Designing a nanobody against an MmcQ/YjbR family DNA-binding protein

The starting design is a nanobody modelled against an MmcQ/YjbR family DNA-binding protein from Nocardioidaceae. All structures and binding effects described here, however plausible, are computed rather than measured.

Target: MLNRVVGGGWHDRLVSPSEPLSSHQVVEMSTTLPDVLLKEGVNWTNITFKGKGFAWVNHPENRAMIKAHHDERAALLATSPEVYEAGWATNSSAWVTVHLERADADEVFELLEEGWRMTATKKAIRALDESRG

Starting design: QVQLQESGGGSVQAGGSLRLSCVASGSDIRLIDADWYRQAPGKQRELVAGISSGGVISYGDFVKGRFTISRDNAKNTVYLQMDSLKPEDTAVYYCAAVILDDDGTVDDYWGHGTQVTVSS

Predicted complex (target, then binder):
Amino acid sequence: MLNRVVGGGWHDRLVSPSEPLSSHQVVEMSTTLPDVLLKEGVNWTNITFKGKGFAWVNHPENRAMIKAHHDERAALLATSPEVYEAGWATNSSAWVTVHLERADADEVFELLEEGWRMTATKKAIRALDESRG
Amino acid sequence: QVQLQESGGGSVQAGGSLRLSCVASGSDIRLIDADWYRQAPGKQRELVAGISSGGVISYGDFVKGRFTISRDNAKNTVYLQMDSLKPEDTAVYYCAAVILDDDGTVDDYWGHGTQVTVSS
């Protein structure tokens, strides 16, 4: 089944090829990763691996914050500043803010999975890798 | 431990000004969204002002330009500048915030409140 929001190639037809990625779709994407648990606020969803957070979305503003490696965060800010903005950073963790209406869905899913890998157990990571061959 | 602490309340005559502060404390925390609420005796708690991490600001209808919310992210602090105060502004003012902690967990927190009293 083709998902037009998750980065399909829509060309020559009257399709909505530029439909913005929504924060609700980010939540949906994240649940395809193993052991994701959602914590809901009034206007936000915290995306966690068994209670340890790796992403957060603000629904009214259509924004996400995703845990990232310091060097990957820096690269995103440098190459796509219209999409990515500096989030919070400490010595041990960094977060990137994503303006979802300008973001590529496949790239956002890659960031979500990398955030998950930074947070998940080594056993869970191996299980996911083995399930993909 | 994540905590919110209000300060800056007190007594003032009508027409006066007060500046409230709300400081979020904790190791490796980030204040995301913040609100000021107030509650007068016998009344329900009501939103005064809110400010998101993206800079979106909202005010309760009764504010009518008299109050200004702002934030200092380096200090994890939110401010409420209250000008042209009226006796009906007398209430306990509470800070509420959405905070990201060092475990990546997001939650809502409330301060203990600070009393504002406006004399006619």

Numbering is sequential along each chain, with no antibody scheme applied. The nanobody sits on a tryptophan-rich set of target strands. Its CDR1 rests against the target's Trp56, Trp88 and Thr90, and CDR2 meets Glu61 and Arg63. CDR3 lies across the target's Trp44, Trp56 and Trp95, with polar contacts to Lys39, Asn46 and Gly53. All mutations are in the binder, and each candidate is compared with the working design, the best one so far.

1. Problem: CDR3's Thr105 only grazes the target's Lys39, Asn46, Gly51 and Gly53. Does T105V improve predicted binding, or is it a liability? Solution: It improves predicted binding and joins the working design. Valine makes the same faint contacts, so these do not explain the gain. Replacing a hydroxyl with a methyl may favor the loop's bound shape.

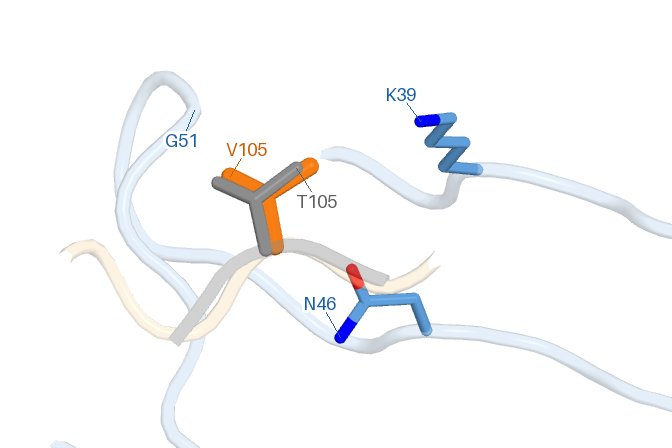
T105V near the target's Lys39, Asn46 and Gly51, with the old side chain gray, the new one orange and target residues blue. Dashes in these pictures mark polar contacts in a single prediction; only those that persist from model to model count as bonds in the text.

2. Problem: Binder Ser52 brushes the target's Glu61 and Arg63, and Asp102 has no lasting contact. Binder Val106 packs against Trp44, Asn46 and Trp56 and hydrogen-bonds through its backbone to Lys39 and Asn46, while Asp107 forms a salt bridge with Lys39. What's the predicted binding outcome of S52T/D102G/V106P/D107N? Solution: A large reduction. The pose moves, Pro106 and Asn107 no longer bond to Lys39, and binder Asp103 and Gly104 lose their backbone bonds. Proline, which lacks a backbone NH, is a suspect, but this candidate cannot isolate it.

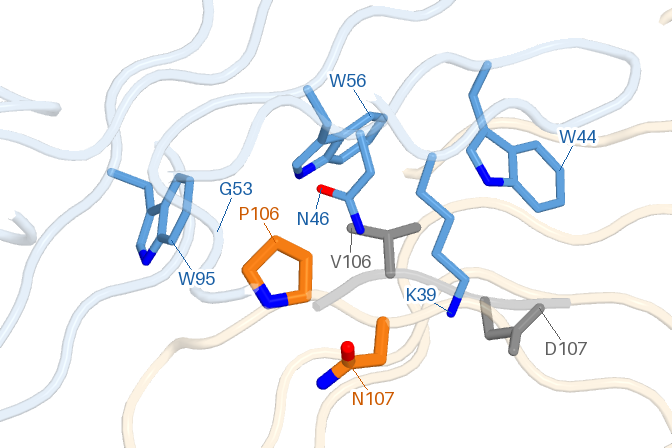
V106P/D107N with the target's Lys39, Trp44, Asn46, Gly53, Trp56 and Trp95.

3. Problem: CDR3's Asp108 lies against the target's Trp44 and hydrogen-bonds to it. How would you describe the impact of D108E on predicted binding? Solution: Negligible, most likely, so Asp108 stays. Glutamate keeps both interactions, suggesting room for a longer acid. Binder Ser52 also gains a hydrogen bond to the target's Glu85, without evident benefit.

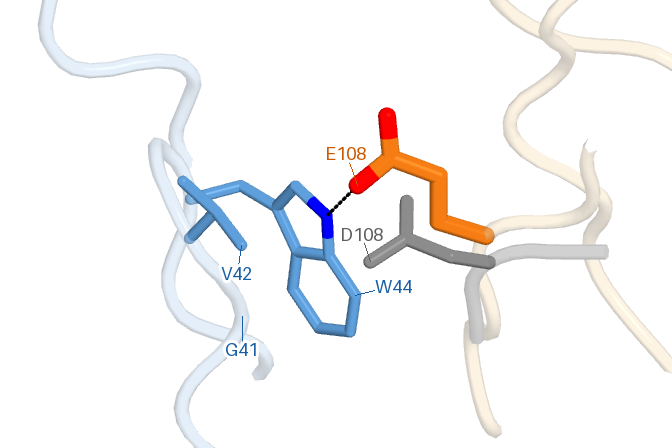
D108E beside the target's Gly41, Val42 and Trp44.

4. Problem: Binder Val106 nestles among the target's Trp44, Asn46 and Trp56, its backbone bonded to Lys39 and Asn46. Is the V106R variant predicted to bind worse than the working design? Solution: Yes, far worse. The binder shifts, and Arg106 merely skims the target's Gly51. Binder Asp33 loses its links to Asn58 and Arg63, and Asp103 its bond to Gly53. A long, charged side chain probably cannot fit where compact valine sits.

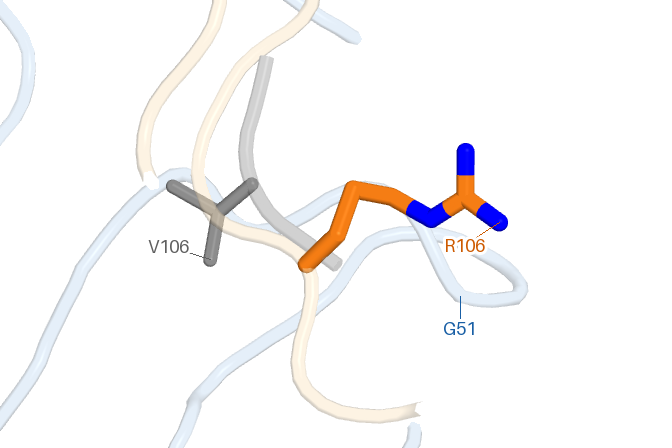
V106R near the target's Gly51, with the old binder overlaid on the new pose.

5. Problem: CDR3's Asp103 pairs backbone to backbone with the target's Gly53. What's the verdict on D103Y? Solution: Neutral. Predicted binding is essentially unchanged, and Asp103 stays. Tyrosine keeps the bond, which plausibly depends little on the side chain. The salt bridge from binder Asp33 to target Arg63 disappears at no clear net cost.

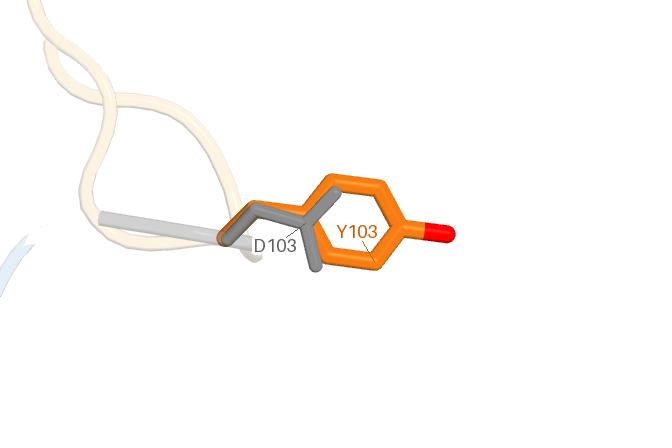
D103Y, with no target residue close enough to be drawn.

6. Problem: CDR2's Gly54 lightly touches the target's Arg63 and Glu85. Does G54E make the modelled association less stable? Solution: Yes, much less stable. The pose changes, Glu54 only brushes the target's Glu61, and binder Asp33 loses its salt bridge to Arg63. Added bulk, or repulsion from the target's Glu61 and Glu85, may be responsible.

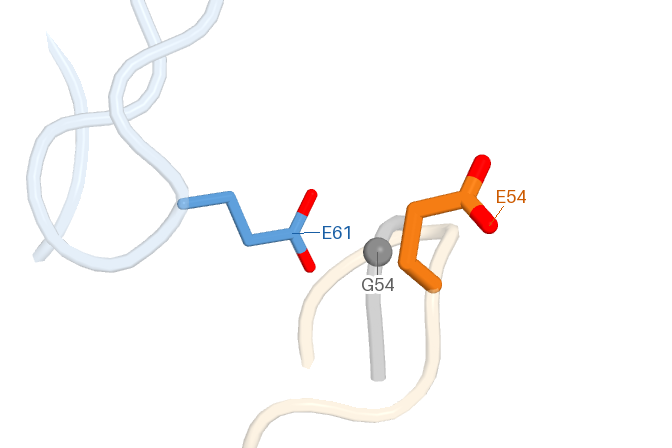
G54E near the target's Glu61, with the old binder overlaid on the new pose.

7. Problem: CDR1's Leu31 has no persistent contact with the target. Does L31D help predicted binding, or is it a liability? Solution: It's a severe liability. Asp31 grazes the target's Trp88 in an altered pose, while binder Arg30, Ile32 and Asp33 lose their holds on Trp88, Trp56 and Asn58, respectively. Leucine may support CDR1 from within, positioning its neighbors.

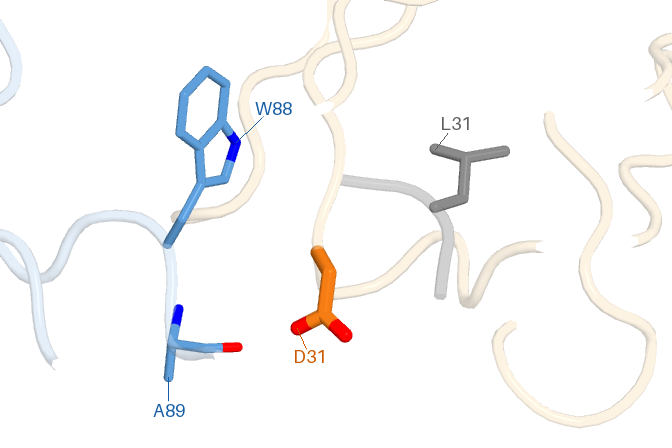
L31D near the target's Trp88 and Ala89, with the old binder overlaid on the new pose.

8. Problem: CDR1's Arg30 rests on the target's Trp88. What's the expected binding outcome of R30Y? Solution: An improvement, and it is carried forward. Tyr30 packs against the target's Met65 as well as Trp88, and binder Leu100 now also meets Trp88. An aromatic ring probably covers this nonpolar patch better than a flexible, charged chain.

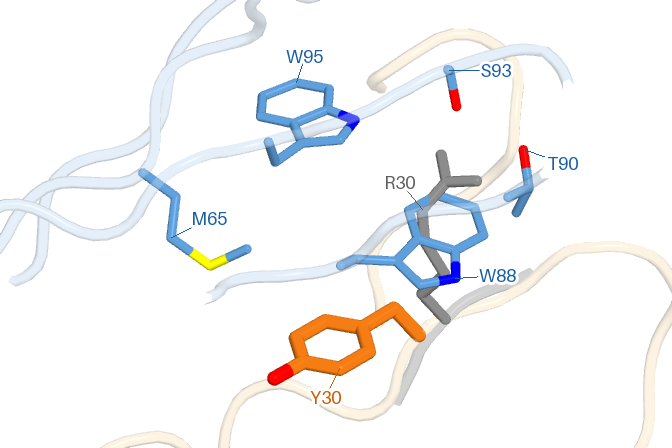
R30Y with the target's Met65, Trp88, Thr90, Ser93 and Trp95.

9. Problem: Binder Ile29 and Asp101 skim the target's Trp88, Tyr30 covers Met65 and Trp88, and Gly104 makes a backbone hydrogen bond to Asn46. How would you describe the impact of I29L/Y30K/D101N/G104M on predicted binding? Solution: Strongly negative, most likely. No reliable pose emerges, so the new contacts are unknown. Losing the ring at 30 or the glycine at 104 could matter, but the effects cannot be separated.

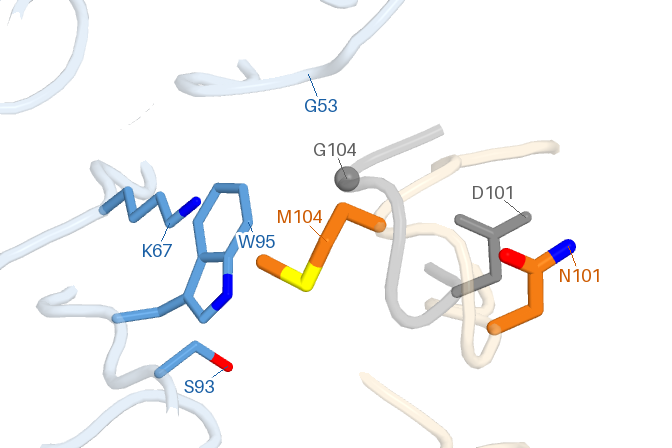
G104M/D101N with the target's Gly53, Lys67, Ser93 and Trp95.

10. Problem: Binder Gly104 bonds through its backbone to the target's Asn46. Is the G104I variant predicted to bind worse than the working design? Solution: Yes, much worse. Ile104 leaves Asn46, leans on the target's Lys52 and takes over the Gly53 backbone bond from binder Asp103, which turns to Lys67 and Ser93. A side chain here seems to push the loop out of register.

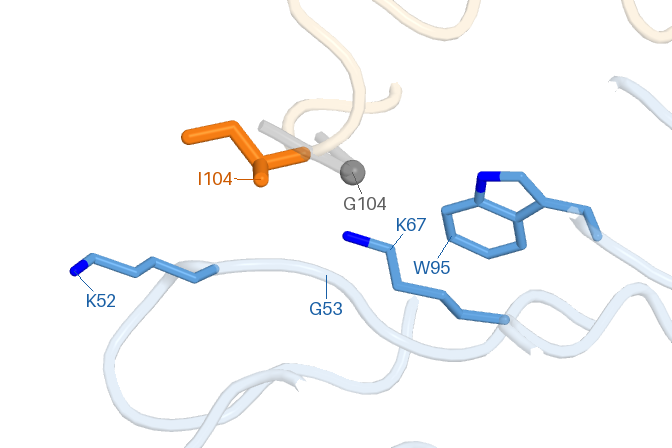
G104I with the target's Lys52, Gly53, Lys67 and Trp95.

11. Problem: With binder Gly104 still bonded to the target's Asn46, what's the verdict on G104T? Solution: Very unfavorable, with much weaker predicted binding. Thr104 also takes the target's Gly53 from Asp103, and binder Val106 loses its backbone bond to Asn46. Since polar and nonpolar replacements both fare badly, glycine's small size or backbone freedom is probably what counts.

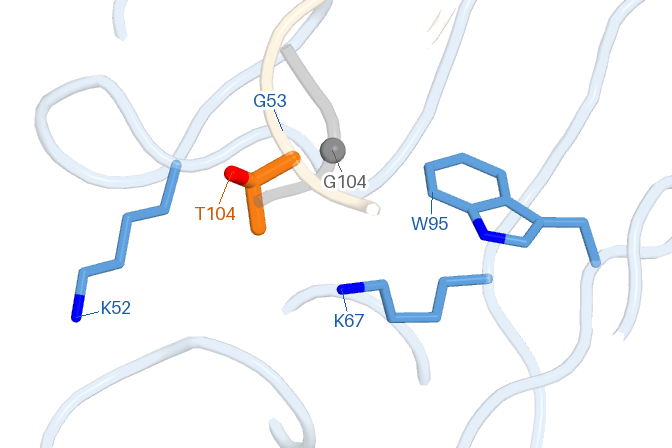
G104T with the target's Lys52, Gly53, Lys67 and Trp95.

12. Problem: Binder Val106 combines packing around the target's Trp44 and Trp56 with backbone bonds to Lys39 and Asn46. Does V106P alone make the modelled association less stable? Solution: Yes, far less stable, and the binder finds no convincing placement. Proline probably disrupts the backbone geometry and bonding that valine allows. This mutation could be enough to account for candidate 2.

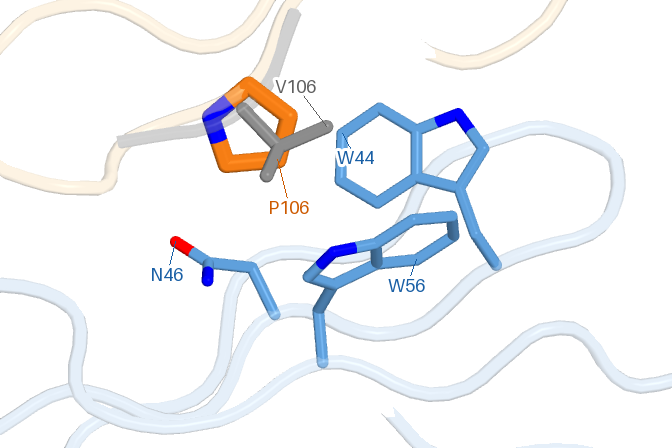
V106P with the target's Trp44, Asn46 and Trp56.

13. Problem: CDR1's Ile29 makes only glancing contact with the target's Trp88. Does I29N improve predicted binding, or is it a liability? Solution: Neither; it's neutral, and Ile29 stays. Asparagine touches Trp88 just as lightly, suggesting a peripheral position that tolerates a polar residue.

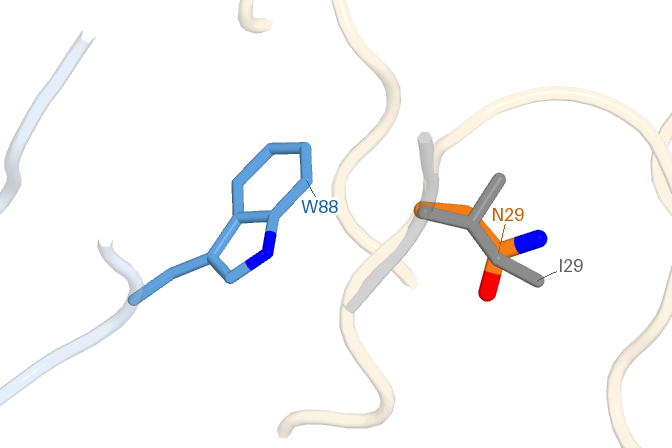
I29N beside the target's Trp88.

14. Problem: Binder Ile29 and Asp101 brush the target's Trp88, Gly55 has no regular contact, and Asp107 forms a salt bridge with Lys39. What's the predicted binding outcome of I29F/G55K/D101E/D107N? Solution: An improvement, and all four mutations enter the working design. Asn107 hydrogen-bonds to Lys39, so the salt bridge appears dispensable. Phe29 and Glu101 still only graze Trp88, and Lys55 remains free. Binder Tyr30 gains packing with the target's Gly87, and Ile57 with Glu61. These contacts may help, but no single mutation can be credited.

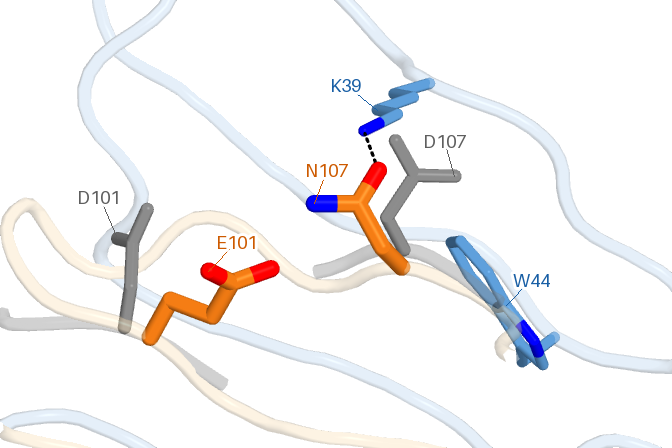
D107N/D101E with the target's Lys39 and Trp44.

15. Problem: CDR1's Asp33 hydrogen-bonds to the target's Asn58 and forms a salt bridge with Arg63. How would you describe the impact of D33N on predicted binding? Solution: Negative, most likely, so Asp33 stays. Asn33 loses both interactions and only skims the target's Trp56, Asn58 and Glu61. Binder Ser52 gains a bond to Glu61, but Asp108 loses one to the Val42 backbone. With the shape nearly unchanged, the missing charge is the likely cause.

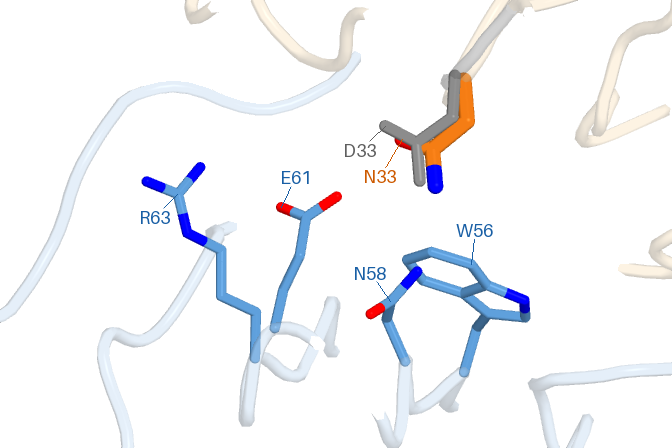
D33N with the target's Trp56, Asn58, Glu61 and Arg63.

The best design overall is candidate 14, which carries I29F/R30Y/G55K/D101E/T105V/D107N. It has a confidently modelled interface and is predicted to bind far better than the start.

Final design: QVQLQESGGGSVQAGGSLRLSCVASGSDFYLIDADWYRQAPGKQRELVAGISSGKVISYGDFVKGRFTISRDNAKNTVYLQMDSLKPEDTAVYYCAAVILEDDGVVNDYWGHGTQVTVSS

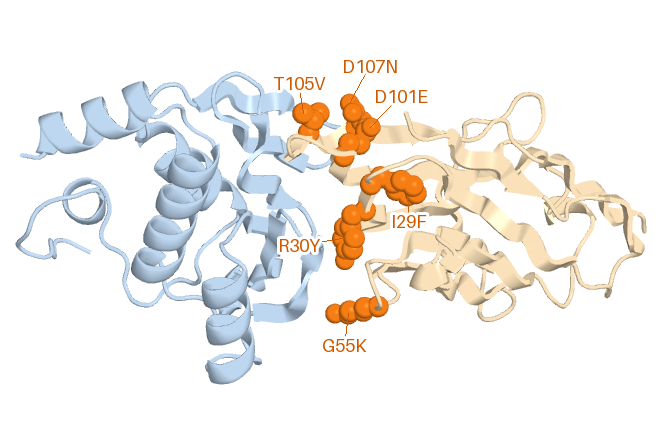
The final complex, with the target pale blue, the binder pale orange and side chains that differ from the start as orange spheres.

The predictions favor a binder that covers this target's tryptophans with nonpolar side chains. Binder Tyr30 spans the target's Met65, Gly87 and Trp88, while Ile32, Val98 and Leu100 together cover Trp44, Trp56, Met65, Trp88 and Trp95. CDR3's backbone supplies hydrogen bonds to the target's Lys39, Asn46 and Gly53, an arrangement that does best with glycine at 104 and valine at 106. Valine is also preferred to threonine at 105.

Among the binder's polar positions, the predictions favor aspartate at 33 facing the target's Asn58 and Arg63, either acid at 108 beside Trp44, and a hydrogen-bond partner for Lys39 at 107. Positions 29 and 103 appear tolerant. The changes to avoid are a side chain at 104, proline or arginine at 106, loss of the charge at 33, and an acid in place of Leu31 or Gly54.